Our starting design is an 88-residue minibinder, and its target is a tyrosine protein phosphatase from Sulfitobacter. Every structure and outcome here is a computed prediction, untested by experiment.

The target: MPERFLIAADLPGQLTIMPCPTGEDLPDQFETFAQAGITRIISMLAPDEAALLGVASEAALCAKAGMVFENHPIVDFGLPDETAFRRLVIQIADHLHSGAHVAIHCRAGIGRSGMVASAVLIRLGQTPEQAIEQVSTGRGVSIPDTIEQRQFILNFEK

The starting binder: SRERIIRRIAANLDFMPMFARRVRHFKRLVAEYRAKRRENRESGRATPAEERQTAEDLAFLEALLRNYQMLLRRYHRRLIALIREYLA

This is the structural model for those sequences.
């Protein structure tokens, strides 16, 4: 069913990245996420991107399944606003320490999701290089999607 | 049901054009960085640190190209399997 990639579980909570849920049976997919223990879904999609991918109603789908939804858009192949990004990373780390299972997605679950997941691991004490390696291993492919995104992770300070 | 299989085919097709565009994108970047390395070597103007950085960037771009080639092949195989299931 929907692909999910566990990134971190040596915490009270768990961190997952995934591609954008897509296709038909979206309510069933979101119920599956909830049944797997996911309590919070964070989308990096821009609003027009979410509409194009058929998930404009993602907030309602999450609410129906009993999950919290947040949207923190980053343009595909782009970089975030640094202040807003740091705040998001701190919030995710706090949720993980509180026992939440957080799932982060963008379109492919590689670039933008890899950047956020890597920054969360750095916040939790890893070096940037260790974070990239752990996220890449968990995703099964190298992350993120651009040289600029990679450099952003390498320069990220907890 | 056949309706469910058709919906899965459609979902699979949502990703394949994006993966194909990313393959083309990274092919262009890899070619660009290979040319940049040749130019640096021929001109002698790049410092050792700059050459190391360009080599690292090229290796990373090559890994990204392999990522998306693999994802496109995986989705192509899944599409074929779904079509076979639909026709059975």
């Amino acid at each position: 069913m929907p692909e999910r990639f566990l990134i971190a579980a040596d915490l009270p909570g768990q961190l997952t990245i995934m591609p954008c849920p897509t296709g038909e049976d979206l309510p069933d997919q979101f119920e599956t996420f909830a049944q797997a223990g996911i309590t919070r879904i964070i989308s990096m999609l821009a609003p027009d991107e979410a509409a194009l991918l058929g998930v404009a109603s993602e907030a309602a789908l999450c609410a129906k399944a009993g999950m919290v939804f947040e949207n923190h858009p980053i343009v595909d192949f782009g970089l975030p606003d640094e202040t807003a990004f740091r705040r998001l990373v701190i919030q995710i780390a706090d949720h993980l320490h509180s026992g939440a299972h957080v799932a982060i997605h963008c379109r492919a679950g590689i670039g933008r999701s890899g950047m956020v997941a890597s920054a969360v691991l750095i916040r939790l004490g890893q070096t940037p290089e260790q974070a990239i390696e752990q996220v890449s291993t968990g995703r099964g492919v190298s992350i993120p999607d651009t040289i600029e995104q990679r450099q952003f992770i390498l320069n990220f300070e907890k | 049901s056949r309706e469910r299989i058709i919906r899965r085919i459609a979902a699979n097709l949502d990703f394949m054009p994006m993966f194909a565009r990313r393959v083309r994108h990274f092919k262009r970047l890899v070619a660009e960085y290979r040319a940049k390395r040749r130019e640096n070597r021929e001109s002698g103007r790049a410092t050792p640190a700059e050459e190391r950085q360009t080599a690292e960037d090229l290796a990373f771009l090559e890994a990204l190209l392999r990522n998306y080639q693999m994802l496109l092949r995986r989705y192509h195989r899944r599409l074929i399997a779904l079509i076979r299931e639909y026709l059975a």

The binder rests two helices against the target. From helix 1, Met18 lies on target Arg107 and Ala108, while Arg22 reaches target Asp76 and Asp145. From helix 2, Phe60, Leu61, Leu64 and Asn67 follow the target from the loop at Val141 into the helix carrying Ile147 and Arg150. Each step makes swaps in the best binder so far, which we call the parent.

## Step 1: R22L/D57L

Binder Arg22 forms salt bridges with target Asp76 and Asp145 and leans on Phe77, while binder Asp57 touches target Ile147. Both become leucine.

Predicted affinity falls sharply, and the variant has no reliable placement on the target. Losing the salt bridges is a plausible cause, though we cannot separate the two swaps.

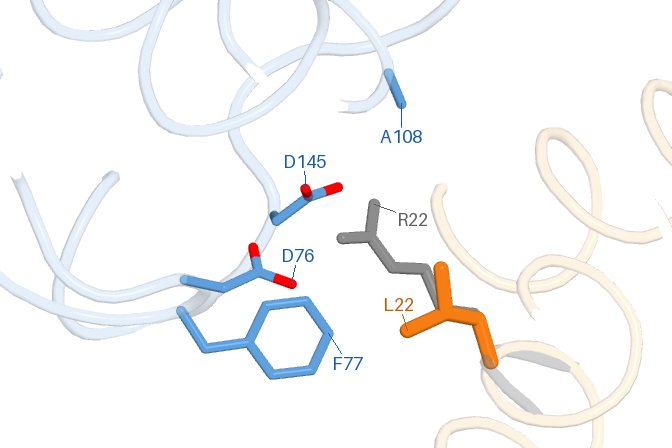
R22L, overlaid on the parent's pose, with the old side chain gray, the new one orange, and target Asp76, Phe77, Ala108 and Asp145 blue. Each close-up shows one of several predicted models, with close polar atoms joined by dashes; the text follows the consensus of the predictions, so the two can differ.

## Step 2: L61W

Leu61, on binder helix 2, sits against target Ile147. What does tryptophan do there?

It is predicted to be very harmful, leaving the binding pose uncertain. The double ring is probably too bulky for the space leucine fills.

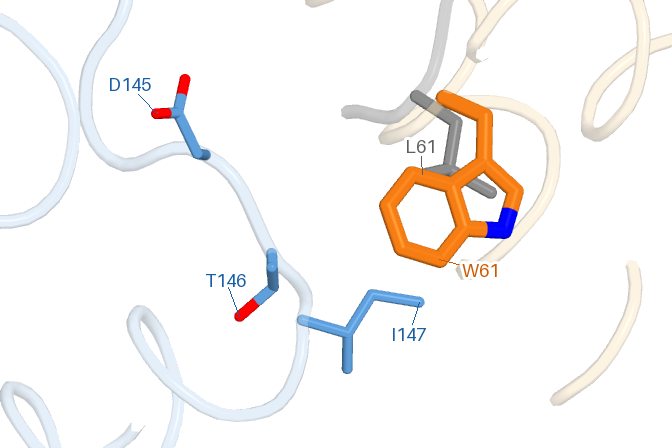
L61W beside target Asp145, Thr146 and Ile147.

## Step 3: P17A/S43T

Pro17 and Ser43 belong to binder helix 1, and neither keeps a steady contact with the target.

Predicted binding is essentially unchanged, so the parent stays. The new residues make no lasting contact either, which likely explains the tolerance, although binder Asp14 loses its hydrogen bond to target Thr22.

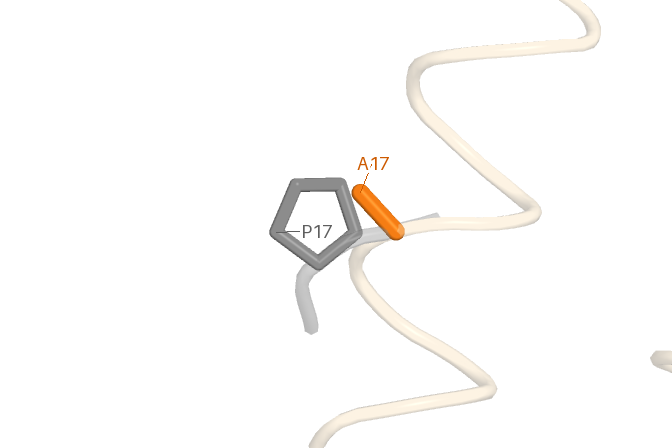
P17A, with no target residue near enough to draw.

## Step 4: M18F

Binder Met18, lying against the target's loop residues Arg107 and Ala108, becomes phenylalanine.

Predicted binding is improved, and this variant becomes the parent. Phe18 touches the same residues, so the gain may come from fit: a flat ring offers a broad surface and has less flexibility to give up than methionine.

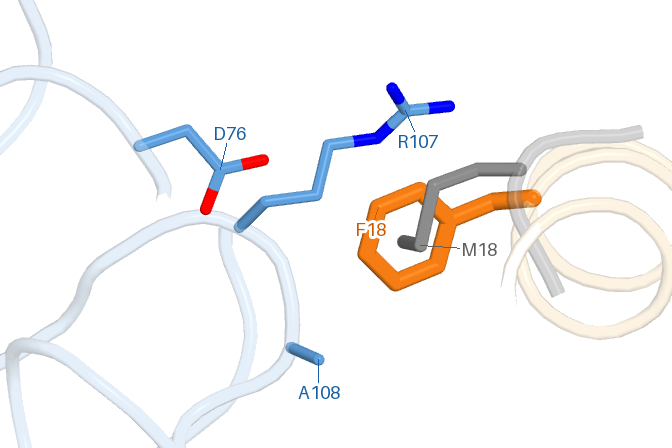
M18F with target Asp76, Arg107 and Ala108.

## Step 5: F60H/R78A

On binder helix 2, Phe60 nestles among target Pro144, Thr146, Ile147 and Arg150. Farther along, Arg78 forms a salt bridge with target Glu3.

This pair is expected to reduce affinity greatly. His60 keeps only Ile147 and Arg150, and Ala78 lets go of Glu3. A smaller, more polar ring probably covers the patch poorly, but either swap could contribute.

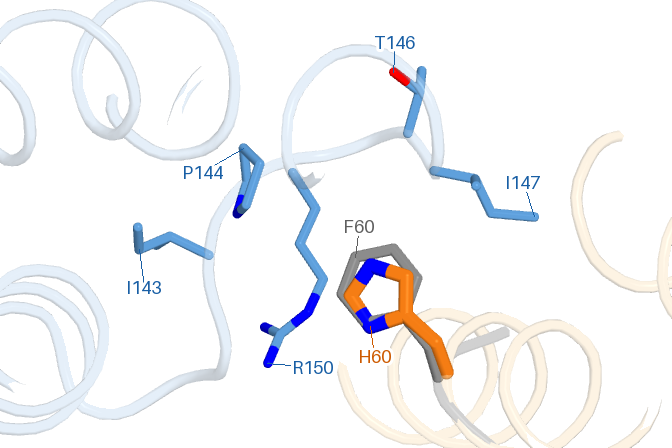
F60H among target Ile143, Pro144, Thr146, Ile147 and Arg150.

## Step 6: D57N/N67Y

Binder Asp57 touches target Ile147. Binder Asn67 fits against target Val141 and Ser142, hydrogen bonding to the serine's backbone.

Predicted binding is much reduced, and no dependable pose emerges. Asparagine preserves the shape at position 57, though not the charge, so suspicion leans toward tyrosine crowding the target loop.

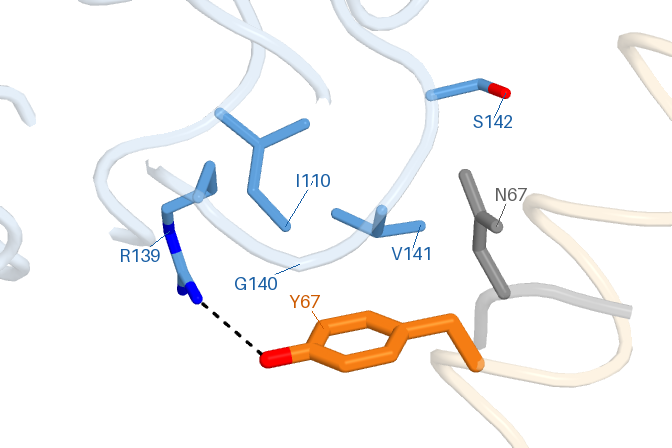
N67Y near target Ile110 and Arg139 through Ser142.

## Step 7: N67Y/R78F

Here tyrosine replaces binder Asn67 beside target Val141 and Ser142, while phenylalanine replaces binder Arg78, the partner of target Glu3.

Predicted affinity falls steeply, again without a trustworthy pose. Tyrosine is the common factor with step 6, which strengthens the crowding explanation, although neither step tests it alone.

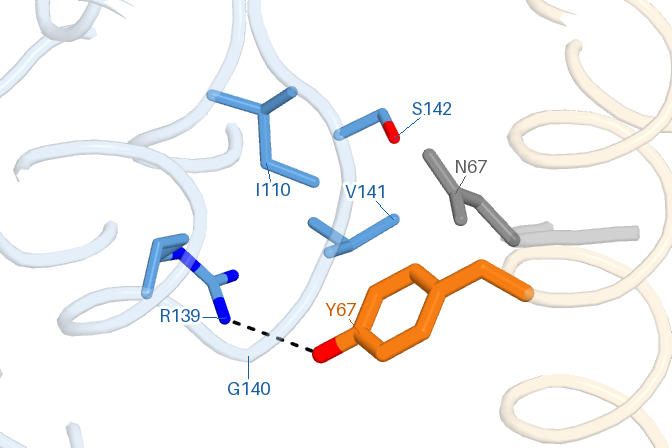
N67Y alongside target Ile110, Arg139, Gly140, Val141 and Ser142.

## Step 8: L71F

One turn along helix 2, binder Leu71 rests on target Val141. It becomes phenylalanine.

The swap is predicted to be strongly harmful. Phe71 keeps Val141 and adds target Ile110, but binder Arg7, Phe15 and Asn67 lose their packing against target Asp25, Pro19 and Ser142, respectively. The larger ring may win its local contact by levering the binder out of place.

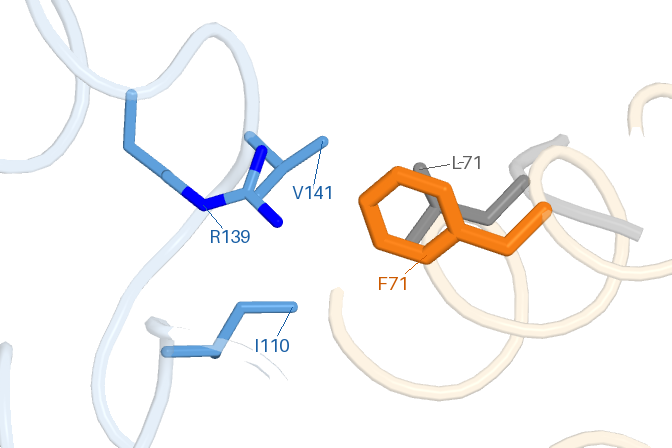
L71F with target Ile110, Arg139 and Val141.

## Step 9: A63S/N67S

Binder Ala63 only grazes target Ser142, while binder Asn67 touches both that residue and Val141 and bonds to the Ser142 backbone. Both become serine.

Predicted affinity rises substantially, and we have a new parent. Ser63 hydrogen bonds to Ser142, and Ser67 retains the backbone bond and the Val141 contact. Binder Phe60 now reaches target Ile143, and binder Leu64 meets Ser142. On helix 1, Arg21 no longer sits near the like charge of target Arg107, though Phe26 loses touch with target Phe77. Small polar side chains plausibly let helix 2 settle closer to the loop, with the credit going to the pair.

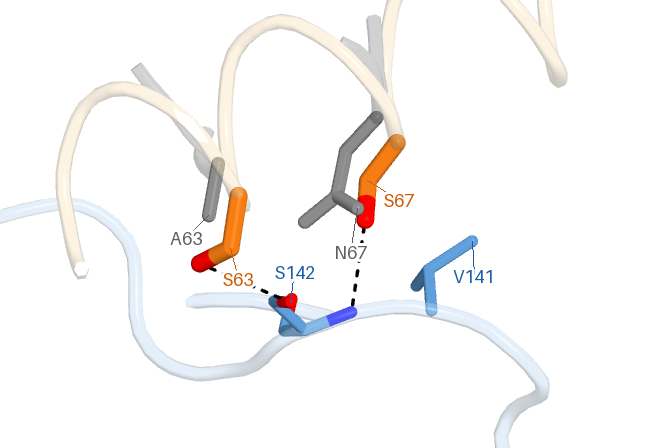
A63S/N67S facing target Val141 and Ser142.

## Step 10: F60L

In this parent, binder Phe60 spans target Ile143, Pro144, Thr146, Ile147 and Arg150. Leucine takes its place.

Predicted binding is reduced. Leu60 holds only Ile147 and Arg150, and binder Arg21 is back near target Arg107. Histidine kept the same limited contacts, suggesting that this patch needs phenylalanine's reach as well as its nonpolar surface.

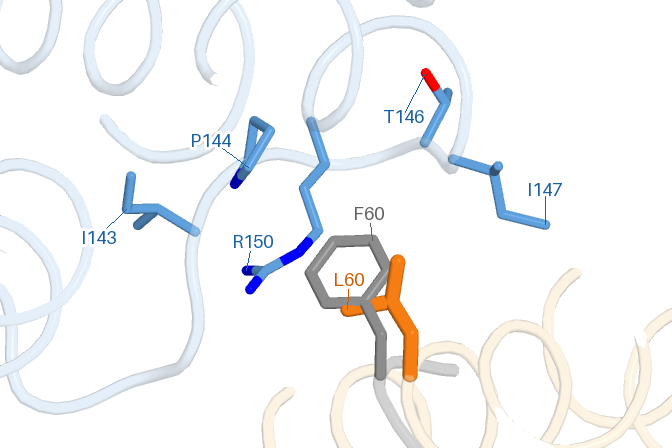
F60L against target Ile143, Pro144, Thr146, Ile147 and Arg150.

## Step 11: L64Q

Binder Leu64, which contacts target Ser142 and Asp145, becomes glutamine.

The swap is predicted to be harmless but brings no clear gain, and the parent stands. Gln64 hydrogen bonds to the side chain of Ser142 and the backbone of target Ser142 and Pro144. Binder Asp14 bonds to target Thr22, and binder Phe60 trades target Ile143 for Asp145. The new bonds may only repay the cost of pulling a polar group out of water.

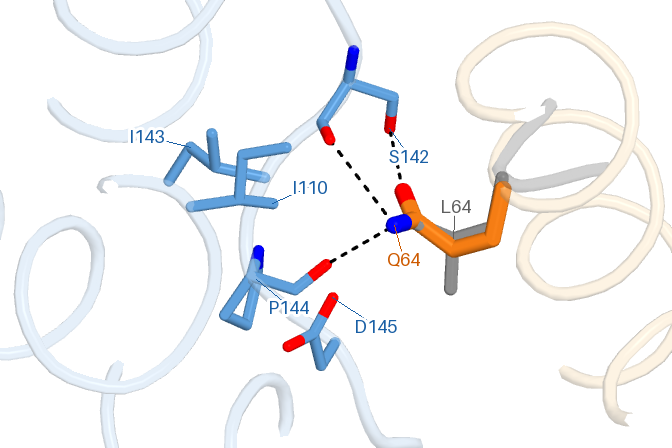
L64Q beside target Ile110 and Ser142 through Asp145.

## Step 12: Y33R/R78Q

Tyr33, on binder helix 1, leans on target Ile147, and binder Arg78 pairs with target Glu3.

Predicted binding is about unchanged, so neither swap is kept. Arg33 merely brushes Ile147, and Gln78 has no stable partner. Both original contacts look dispensable, which points to F60H as the likelier problem in step 5.

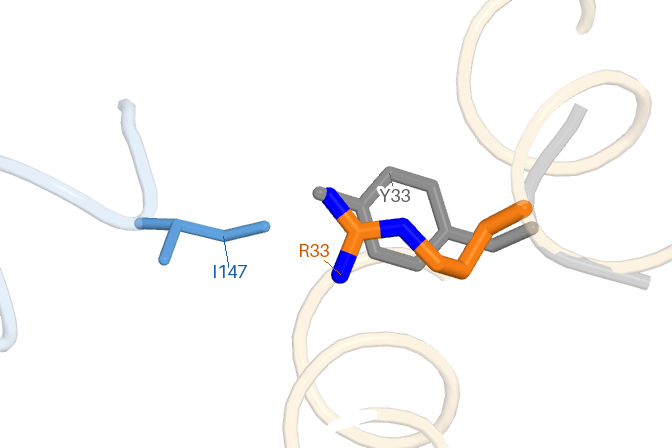
Y33R next to target Ile147.

## Step 13: Y33W/S63A

Tryptophan now replaces binder Tyr33 against target Ile147, while binder Ser63, hydrogen bonded to target Ser142, returns to alanine.

Expected affinity holds roughly level, and we keep the parent. Trp33 still covers Ile147, Ala63 scarcely reaches Ser142, and binder Phe60 loses target Ile143. Unless tryptophan masks a loss, N67S probably supplies most of the gain in step 9.

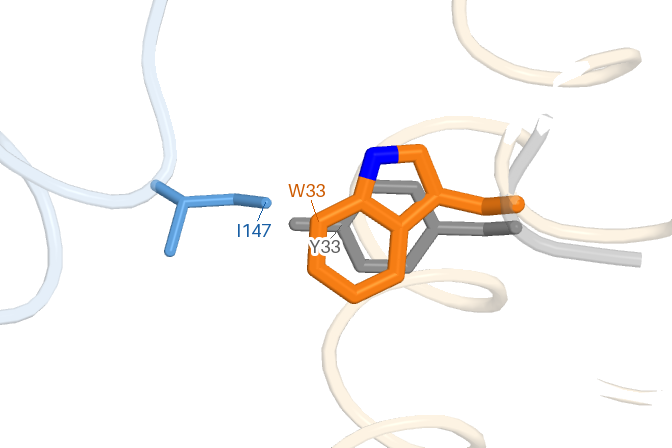
Y33W next to target Ile147.

## Step 14: S67L/M70W

Binder Ser67 touches target Val141 and bonds to the Ser142 backbone. Nearby on helix 2, Met70 skims target Gly140 and Val141.

Together, these swaps are expected to reduce affinity severely, and the binder cannot be placed with confidence. Leucine cannot make a side-chain hydrogen bond, and both swaps add bulk, so either may push the helix off the loop.

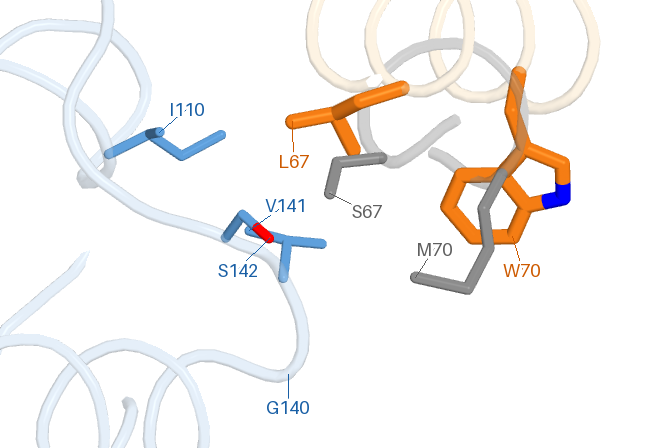
S67L/M70W with target Ile110, Gly140, Val141 and Ser142.

## Step 15: R22D

Binder Arg22, bridging target Asp76 and Asp145 and lying on Phe77, becomes aspartate.

Predicted affinity falls a long way. Asp22 gives up those contacts for a salt bridge with target Arg107, and binder Phe15 and Phe18 shift their packing. The target's aspartates likely repel the new negative charge, and the replacement bridge apparently cannot compensate.

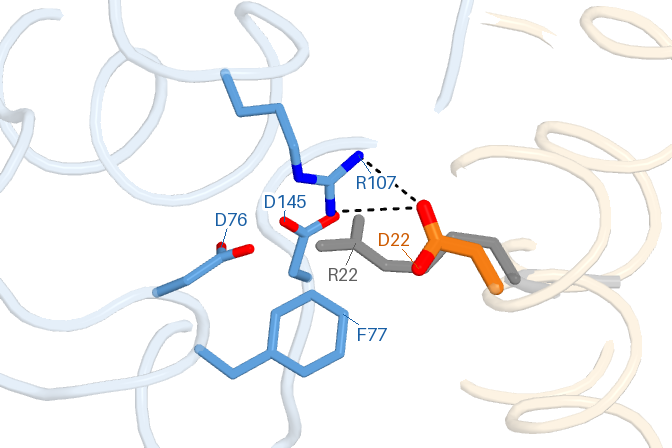
R22D among target Asp76, Phe77, Arg107 and Asp145.

## What this target wants

The best design carries M18F/A63S/N67S, and its predicted binding is greatly improved over the start, with a confidently modelled interface.

Its sequence: SRERIIRRIAANLDFMPFFARRVRHFKRLVAEYRAKRRENRESGRATPAEERQTAEDLAFLESLLRSYQMLLRRYHRRLIALIREYLA

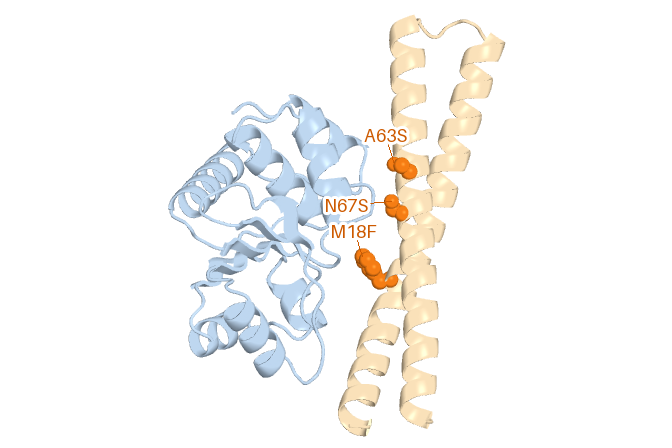
The final complex, with the target pale blue, the binder pale orange, and the side chains changed by M18F/A63S/N67S as orange spheres.

On binder helix 1, the predictions favor arginine at 22, between target Asp76 and Asp145, and phenylalanine at 18, against target Arg107 and Ala108. On helix 2, they favor phenylalanine at 60, spanning the target from Ile143 to Arg150, and a small hydrogen-bonding residue at 67, where serine meets the backbone of target Ser142. Binder positions 33, 63, 64 and 78 appear more forgiving.

They argue against removing the positive charge at 22, shrinking the side chain at 60, putting bulk at 67, or replacing the leucines at 61 and 71 with larger rings. Along that face of helix 2, the modelled target seems to prefer side chains that let the binder lie close.